# Reshaping a minibinder against RelE

The surface covered by this binder consists of β-strands and flanking helices on RelE, the toxin of a bacterial addiction module.

Target sequence: MKSRQLAELFAQLADGESLGMPISRPMPVVEHGVHELRVKDRTGQYRIFYFTKKADAILIFHFFKKKTQETPKQEIETAKNRLKEML

Starting 71-residue binder: MKPALVSVYRKLPSGELKLIPVEMVEFDPERNTVSFSYRDRKGRIVSKTVIVKPLKQFSEGDIRVNILVAN

Here is the predicted structure of the unmutated complex.
Amino acid sequence: MKSRQLAELFAQLADGESLGMPISRPMPVVEHGVHELRVKDRTGQYRIFYFTKKADAILIFHFFKKKTQETPKQEIETAKNRLKEML
Amino acid sequence: MKPALVSVYRKLPSGELKLIPVEMVEFDPERNTVSFSYRDRKGRIVSKTVIVKPLKQFSEGDIRVNILVAN
Repeated sequence: MKSRQLAELFAQLADGESLGMPISRPMPVVEHGVHELRVKDRTGQYRIFYFTKKADAILIFHFFKKKTQETPKQEIETAKNRLKEML
Repeated sequence: MKPALVSVYRKLPSGELKLIPVEMVEFDPERNTVSFSYRDRKGRIVSKTVIVKPLKQFSEGDIRVNILVAN
């Protein structure tokens, strides 16, 4: 996926900046320190989960297309597993 | 093919991974490759092309690349 908005958001995260609502929201159901980015392009709306323990220690670990208004429990479980594998 | 997200990290001496910007991403579904660019510490453009399957991540020197494919 390519997006000028996404590149700017990642650059802000890389600089240690916090992102706020509505573009980013906490996702503690996955794990403390996990956040969800809301992005869209011509093909649809997407969600990106990232994890941070410190401001400039960012790990992007889950990426999926939004198909329902609520995040399915399957995506939550997948995200938990992916985070565990990458930590 | 489903869209892919590329994240690039520089491994610091502390062992921490620092996210660095990716400036260009292009997916070639015929070859199953992802092409992307980032800037090195001297500001020069570095371009890579990688096979997405079975490769989800790889390392080269102090650079770690992670590739996620959307469901």

None of these binders was made or assayed, so all structures and binding effects are predictions. Each variant was built from and compared with the reference, the best design up to that point. Changed residues always belong to the binder, and the residues they touch belong to the target.

## Variant 1

Phenylalanine went in place of Pro3, methionine in place of Ala4 and isoleucine in place of Leu5. Pro3 had rested on Tyr46, Ala4 had formed a backbone hydrogen bond with Met1, and Leu5 had touched Phe10, Ile48 and Phe63.

Against the reference, this variant lost heavily on predicted affinity. No reliable pose emerged, perhaps because the reshaped first strand no longer fitted the target.

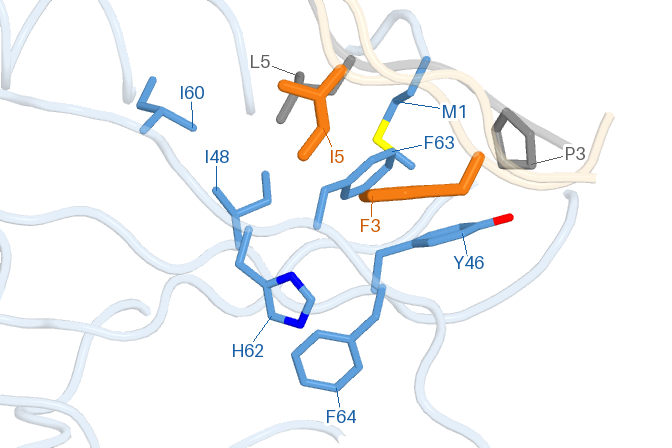
Phenylalanine 3 and isoleucine 5 are overlaid on the earlier pose near Tyr46, Ile48 and Phe63, with old side chains gray, new ones orange and target residues blue. Only one of the repeated predictions is pictured each time, with dashes for its possible hydrogen bonds; the text follows the consensus of the predictions, so the two can differ.

## Variant 2

Valine went in place of Tyr9, glutamine in place of Glu16 and alanine in place of Glu23. Tyr9 had touched Leu59 and hydrogen-bonded to the Ile60 backbone, Glu16 had paired with Lys54, and Glu23 had no steady partner.

Predicted binding was far weaker than that of the reference, and the binder could not be placed confidently. Valine lacks tyrosine's reach and glutamine cannot form a salt bridge; either may have mattered.

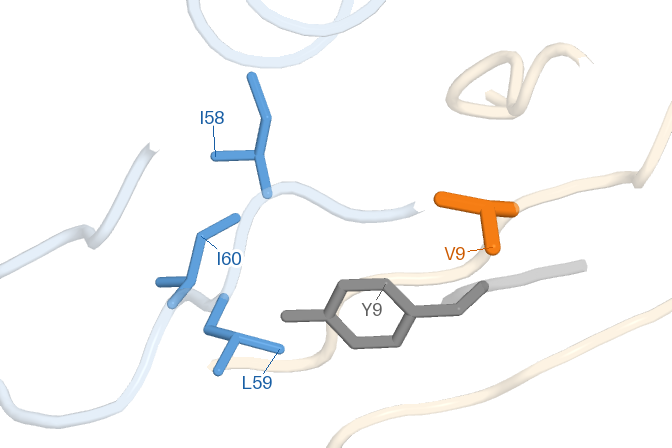
Valine in place of Tyr9 is shown with target Ile58, Leu59 and Ile60.

## Variant 3

Serine went in place of Glu23 and glycine in place of Leu55, neither of which had steadily touched RelE.

Relative to the reference, predicted binding improved, and both changes were kept. The new residues also stayed clear of the target, so contacts did not explain the gain.

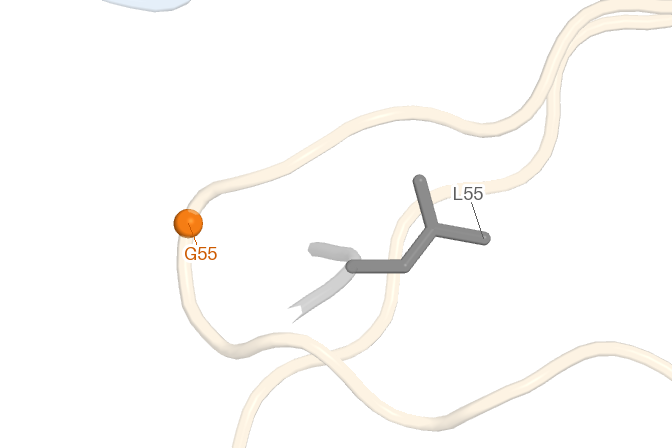
Glycine in place of Leu55 is shown with the old binder overlaid on the new pose and no target residue nearby.

## Variant 4

Histidine went in place of Pro21, glutamate in place of Thr33 and proline in place of Lys56. Only Pro21 had a steady partner, Ala11.

The variant won by a wide margin on predicted affinity and became the reference. No new residue held a steady contact, but the pose shifted. Binder Val22 settled against target Leu6, Phe10 and Ile60, while Ala4 lost its bond to Met1, Leu5 left Phe10 and Leu19 left Ala14. Better burial of Val22 may have driven the gain, though no single change could be credited.

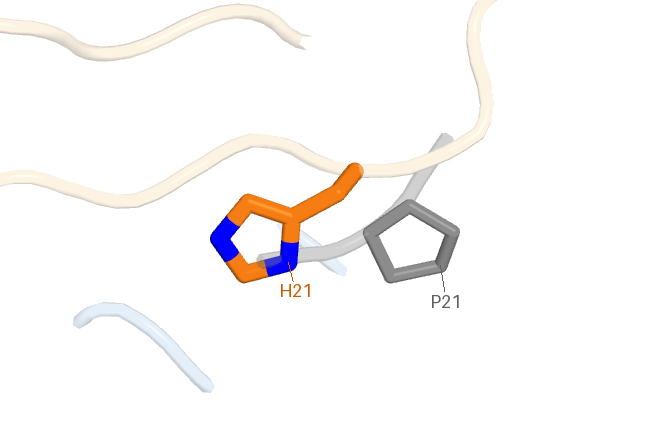
Histidine in place of Pro21 is shown with the old binder overlaid on the new pose, out of range of target residues.

## Variant 5

Phenylalanine went in place of Leu17, lysine in place of Glu26 and glycine in place of Ala70. Leu17 had touched Leu59, Glu26 had paired with Arg42, and Ala70 had nestled against Tyr46, Phe63 and Phe64.

Computed binding was on par with the reference, which was retained. Positions 17 and 26 lost their contacts, and glycine only grazed Tyr46 and Phe63. A new backbone hydrogen bond between binder Asn71 and target Lys65 may have compensated.

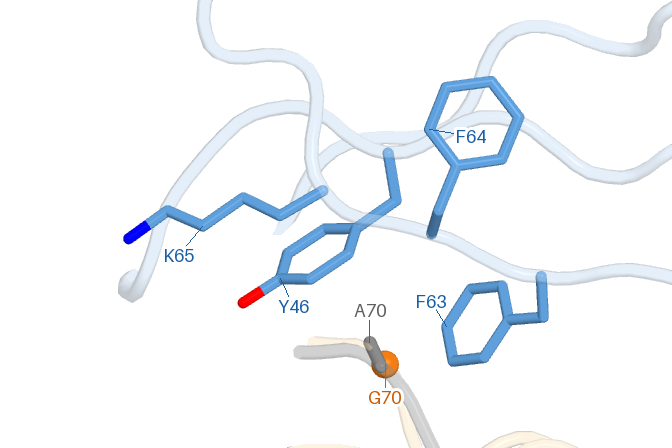
Glycine in place of Ala70 is shown with target Tyr46, Phe63, Phe64 and Lys65.

## Variant 6

Valine went in place of Tyr9, methionine in place of Asn66 and tyrosine in place of Val69. Tyr9 and Asn66 had both touched Met86, the former keeping its earlier contacts, while Val69 had brushed Phe63.

Predicted binding deteriorated sharply, leaving no dependable pose. Valine 9 was shared with variant 2, casting suspicion on the loss of tyrosine.

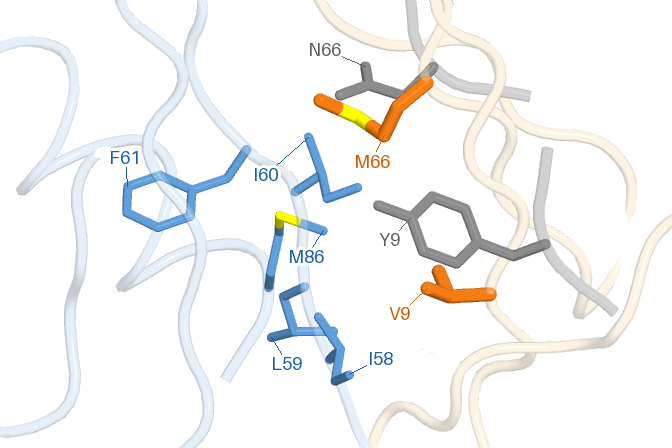
Methionine 66 and valine 9 are shown with target Leu59, Ile60, Phe61 and Met86.

## Variant 7

Tyrosine went in place of Phe27 and alanine in place of Val34, both without steady target contacts.

Against the reference, the variant lost on predicted affinity. Neither replacement engaged RelE, so the cause may have lain in the binder's own packing.

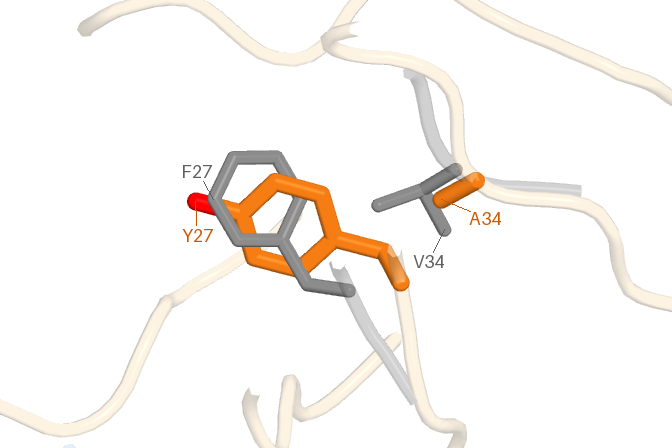
Tyrosine 27 and alanine 34 are shown with no target residue close by.

## Variant 8

Asparagine went in place of Leu5, methionine in place of Leu19 and lysine in place of Ala70. Leu5 had touched Ile48 and Phe63, Leu19 had covered Phe10, Ile58 and Ile60, and Ala70 had occupied its aromatic niche.

Modelled binding was much weaker than the reference's, and the pose was uncertain. Polar asparagine and long, charged lysine probably suited these nonpolar sites poorly.

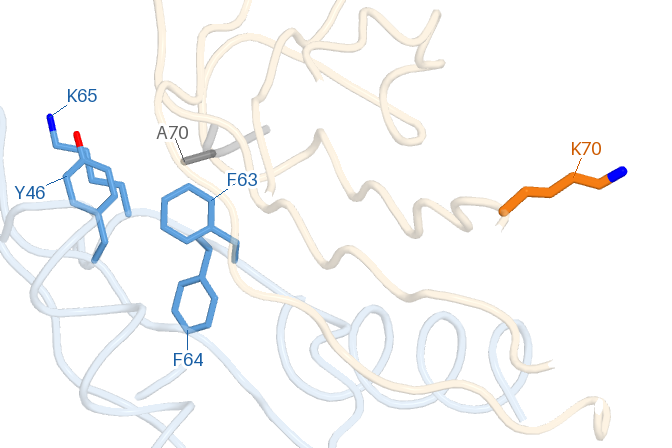
Lysine in place of Ala70 is overlaid on the earlier pose beside target Tyr46, Phe63 and Phe64.

## Variant 9

Arginine went in place of Glu16 and tryptophan in place of Arg64. Neither had a steady partner in the reference.

Predicted binding persisted essentially unchanged, and the changes were dropped. Arginine formed a salt bridge with Asp56 and tryptophan reached Met86, but binder Leu19 lost Ile58. Gains and losses may have cancelled.

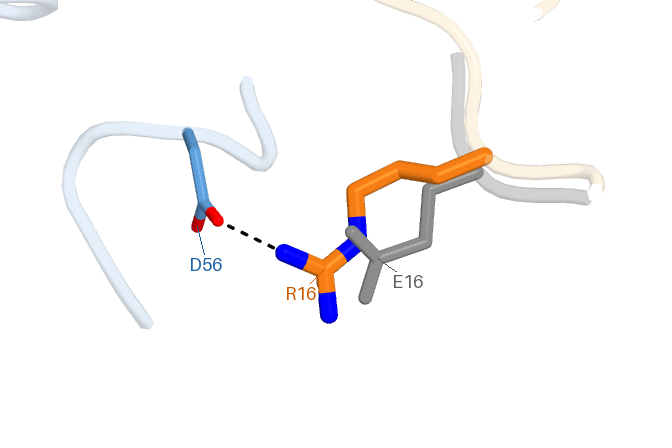
Arginine in place of Glu16 is shown with target Asp56.

## Variant 10

Isoleucine went in place of Leu19, tyrosine in place of Val22 and tryptophan in place of Leu68. The first two had shared Phe10 and Ile60, and Leu68 had lain along Ile60, Phe61, His62 and Phe63.

The variant lost badly on predicted affinity. Isoleucine kept only Ile60, and tryptophan touched just Phe61 and Arg82. Tyrosine packed against Ala7 and Phe10 and hydrogen-bonded to the Ala7 and Ala11 backbone, but binder Met24 lost its bond to Ser3. The large rings probably disturbed a close fit.

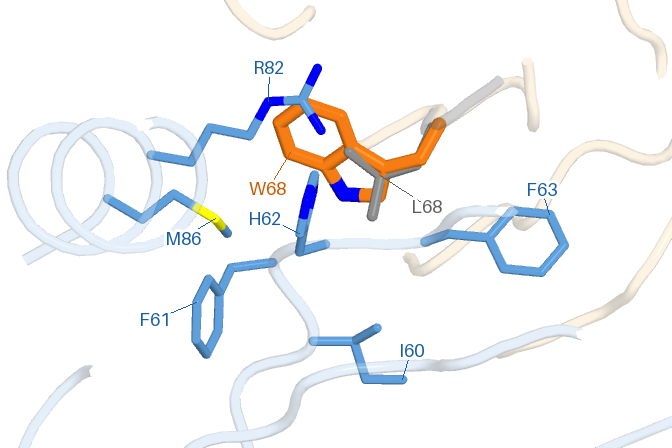
Tryptophan in place of Leu68 is shown with target Ile60 to Phe63 and Arg82.

## Variant 11

Leucine went in place of Met24, isoleucine in place of Asn66 and tyrosine in place of Leu68. Met24 had touched Asp41 and Phe63 and hydrogen-bonded through its backbone to Ser3. Asn66 had touched Met86, and Leu68 the Ile60–Phe63 strand.

Predicted binding matched that of the reference, which stayed. Leucine exchanged Asp41 for Leu6, and isoleucine kept Met86. Tyrosine touched Phe61, Phe63 and Arg82 and hydrogen-bonded to the Phe61 backbone, perhaps making up for the lost Ile60 and His62 contacts.

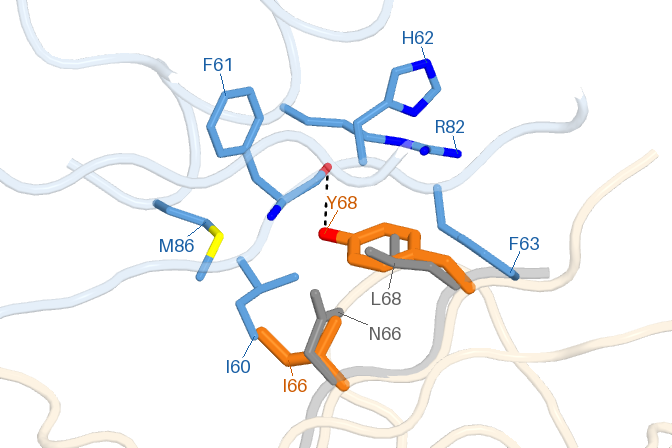
Tyrosine 68 and isoleucine 66 are shown with target Phe61, Phe63, Arg82 and Met86.

## Variant 12

Glycine went in place of Ala4, leucine in place of Tyr9 and histidine in place of Leu68. Ala4 had skimmed Phe63, whereas the other two had both engaged Ile60 and its neighbours.

Computed binding deteriorated greatly, with no convincing pose. Leucine could not supply tyrosine's side-chain hydrogen bond, histidine was less hydrophobic than leucine, and glycine may have loosened the strand.

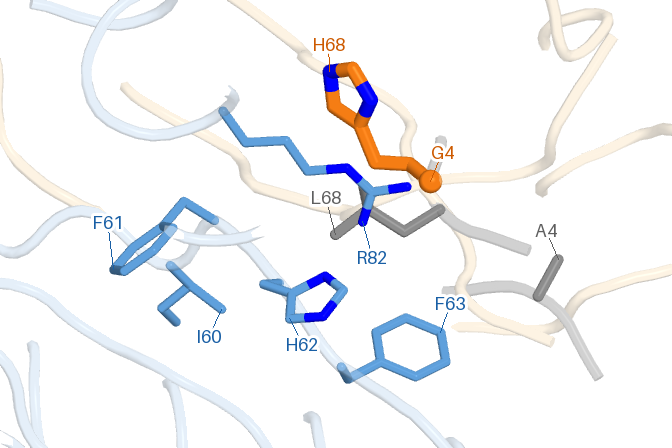
Histidine 68 and glycine 4 are shown with target Ile60 to Phe63.

## Variant 13

Phenylalanine went in place of Ser7, aspartate in place of Tyr9 and isoleucine in place of Leu17. Ser7 had grazed Ile60, and the other two had shared Leu59.

The variant lost heavily on predicted affinity, and its position could not be resolved. A charge beside Leu59 and Met86, or crowding at position 7, could have been responsible.

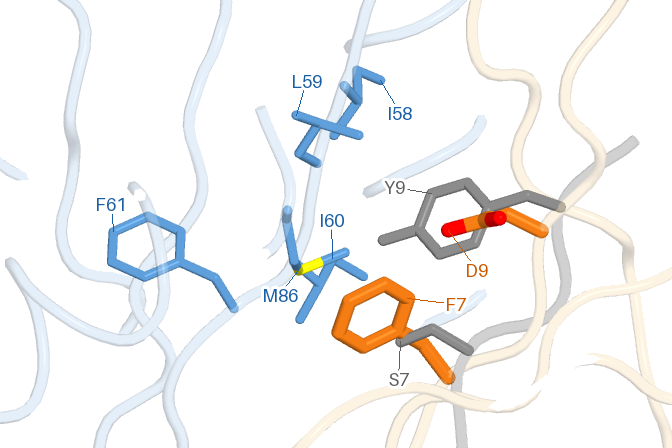
Aspartate 9 and phenylalanine 7 are overlaid on the earlier pose near target Leu59, Ile60 and Met86.

## Variant 14

Isoleucine went in place of Leu5, valine in place of Leu19 and asparagine in place of Ala70. Leu5 and Ala70 had flanked Phe63, and Leu19 had spanned Phe10, Ile58 and Ile60.

Predicted binding was far weaker than the reference's. Isoleucine preserved its partners, but valine barely reached the target and asparagine kept only Phe63. This thinner packing apparently outweighed new contacts from binder Met24 to Tyr46 and from Val69 to Arg82.

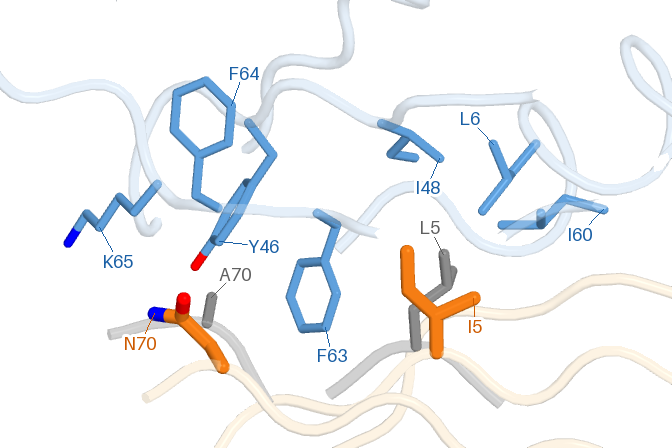
Isoleucine 5 and asparagine 70 are shown with target Tyr46, Ile48, Phe63 and Phe64.

## Variant 15

Leucine went in place of Pro3, with tryptophan in place of both Val22 and Leu68. Pro3 had touched Tyr46 and Phe63; Val22, Leu6, Phe10 and Ile60; and Leu68, the Ile60–Phe63 strand.

Modelled binding deteriorated steeply. Leucine kept proline's partners, and tryptophan 22 extended to Leu37 and Ile48. As in variant 10, however, tryptophan 68 held only Phe61 and Arg82, and binder Met24 lost its bond to Ser3. Extra bulk again seemed to spoil the fit.

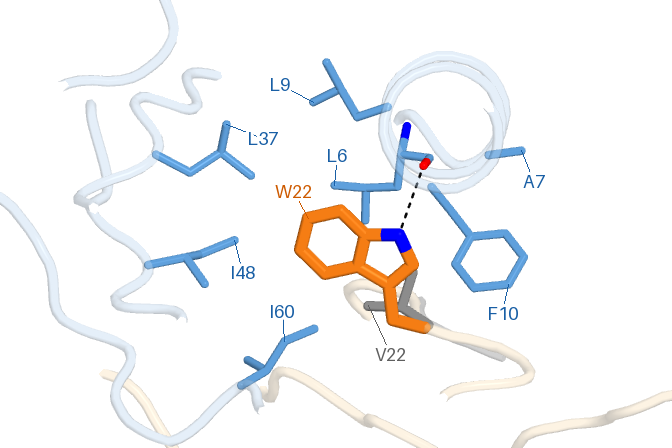
Tryptophan in place of Val22 is shown among target Leu6, Phe10, Leu37, Ile48 and Ile60.

## Variant 16

Methionine went in place of Leu5, with valine in place of both Ser7 and Leu19. Leu5 had touched Ile48 and Phe63, while Ser7 and Leu19 had met Ile60.

The variant lost on predicted affinity. Methionine kept its partners and valine 7 packed against Ile60, but valine 19 missed Phe10 and binder Val22 lost Ile60. Shortening position 19 was a plausible cause.

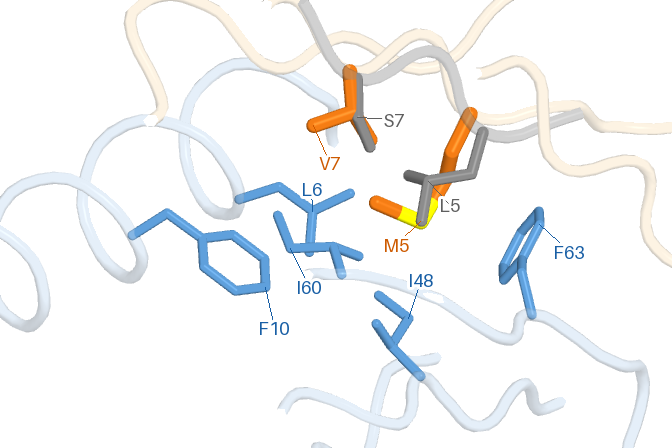
Methionine 5 and valine 7 are shown with target Ile48, Ile60 and Phe63.

## Variant 17

Arginine went in place of Pro3, which had touched Tyr46 and Phe63, and phenylalanine in place of Tyr9, which had hydrogen-bonded to Ile60.

Computed binding was weaker than the reference's. Arginine added a salt bridge to Asp41 and a hydrogen bond to Thr43, but approached the like-charged Arg42. Phenylalanine, lacking the hydroxyl, lost the hydrogen bond and only grazed Ile58 to Ile60. Either drawback could have contributed.

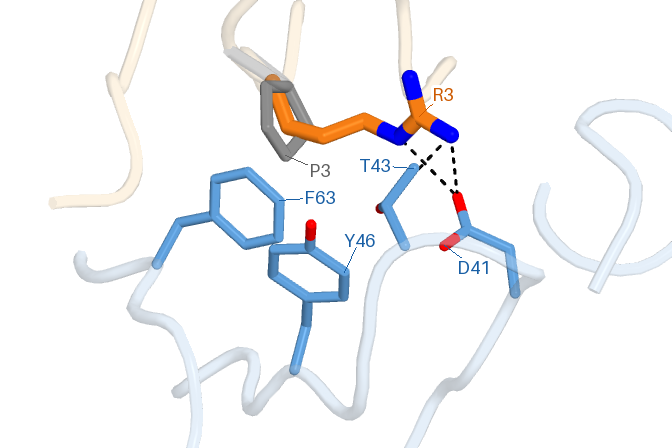
Arginine in place of Pro3 is shown with target Asp41, Thr43, Tyr46 and Phe63.

## Variant 18

Isoleucine went in place of Met24, arginine in place of Lys53 and isoleucine in place of Ser59. Only Met24 had steady partners: Ser3, Asp41 and Phe63.

Predicted binding improved, and all three changes were kept. Isoleucine 24 retained Ser3 and Phe63 and traded Asp41 for Leu6, while the other replacements stayed off the target. Binder Leu5 gained Ile60, Val22 gained Ala7 and Pro56 reached Met86. Leucine 24 had made the same trade in a tied variant, so the benefit may have come from this wider tightening.

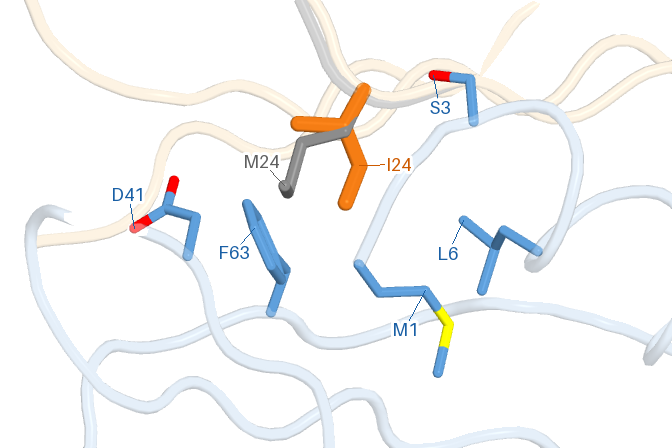
Isoleucine in place of Met24 is shown with target Ser3, Leu6, Asp41 and Phe63.

## What RelE wants from a binder

Variant 18, which also carried the changes of variants 3 and 4, was the best design. It had a confidently modelled interface and far stronger predicted binding than the start.

Final sequence: MKPALVSVYRKLPSGELKLIHVSIVEFDPERNEVSFSYRDRKGRIVSKTVIVRPGPQFIEGDIRVNILVAN

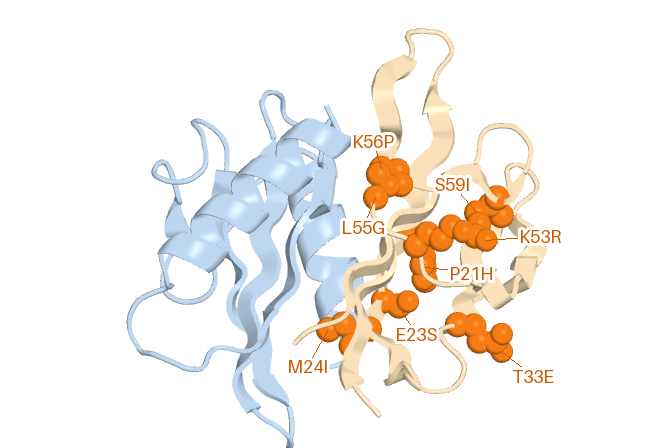
The final complex is shown with the target pale blue, the binder pale orange and side chains that differ from the start as orange spheres.

The predictions favored modest hydrophobic side chains on the target's nonpolar face: binder Leu5 against Ile48, Ile60 and Phe63, Leu19 and Val22 against Phe10 and Ile60, and Ile24 against Leu6 and Phe63. Leucine suited position 68, along Ile60 to Phe63, with tyrosine apparently tolerated. Compact Pro3 and Ala70 suited Tyr46 and Phe63. Tyr9 combined packing with a hydrogen bond to the Ile60 backbone, and every variant lacking it fared worse.

Because changes came in groups, these preferences remain inferences. The predictions argued against large rings at 22, tryptophan at 68, shortening Leu19, and polar replacements at 5 or 70. Added salt bridges brought no evident gain, whereas changes outside the direct contacts were worth exploring, provided the hydrophobic fit survived.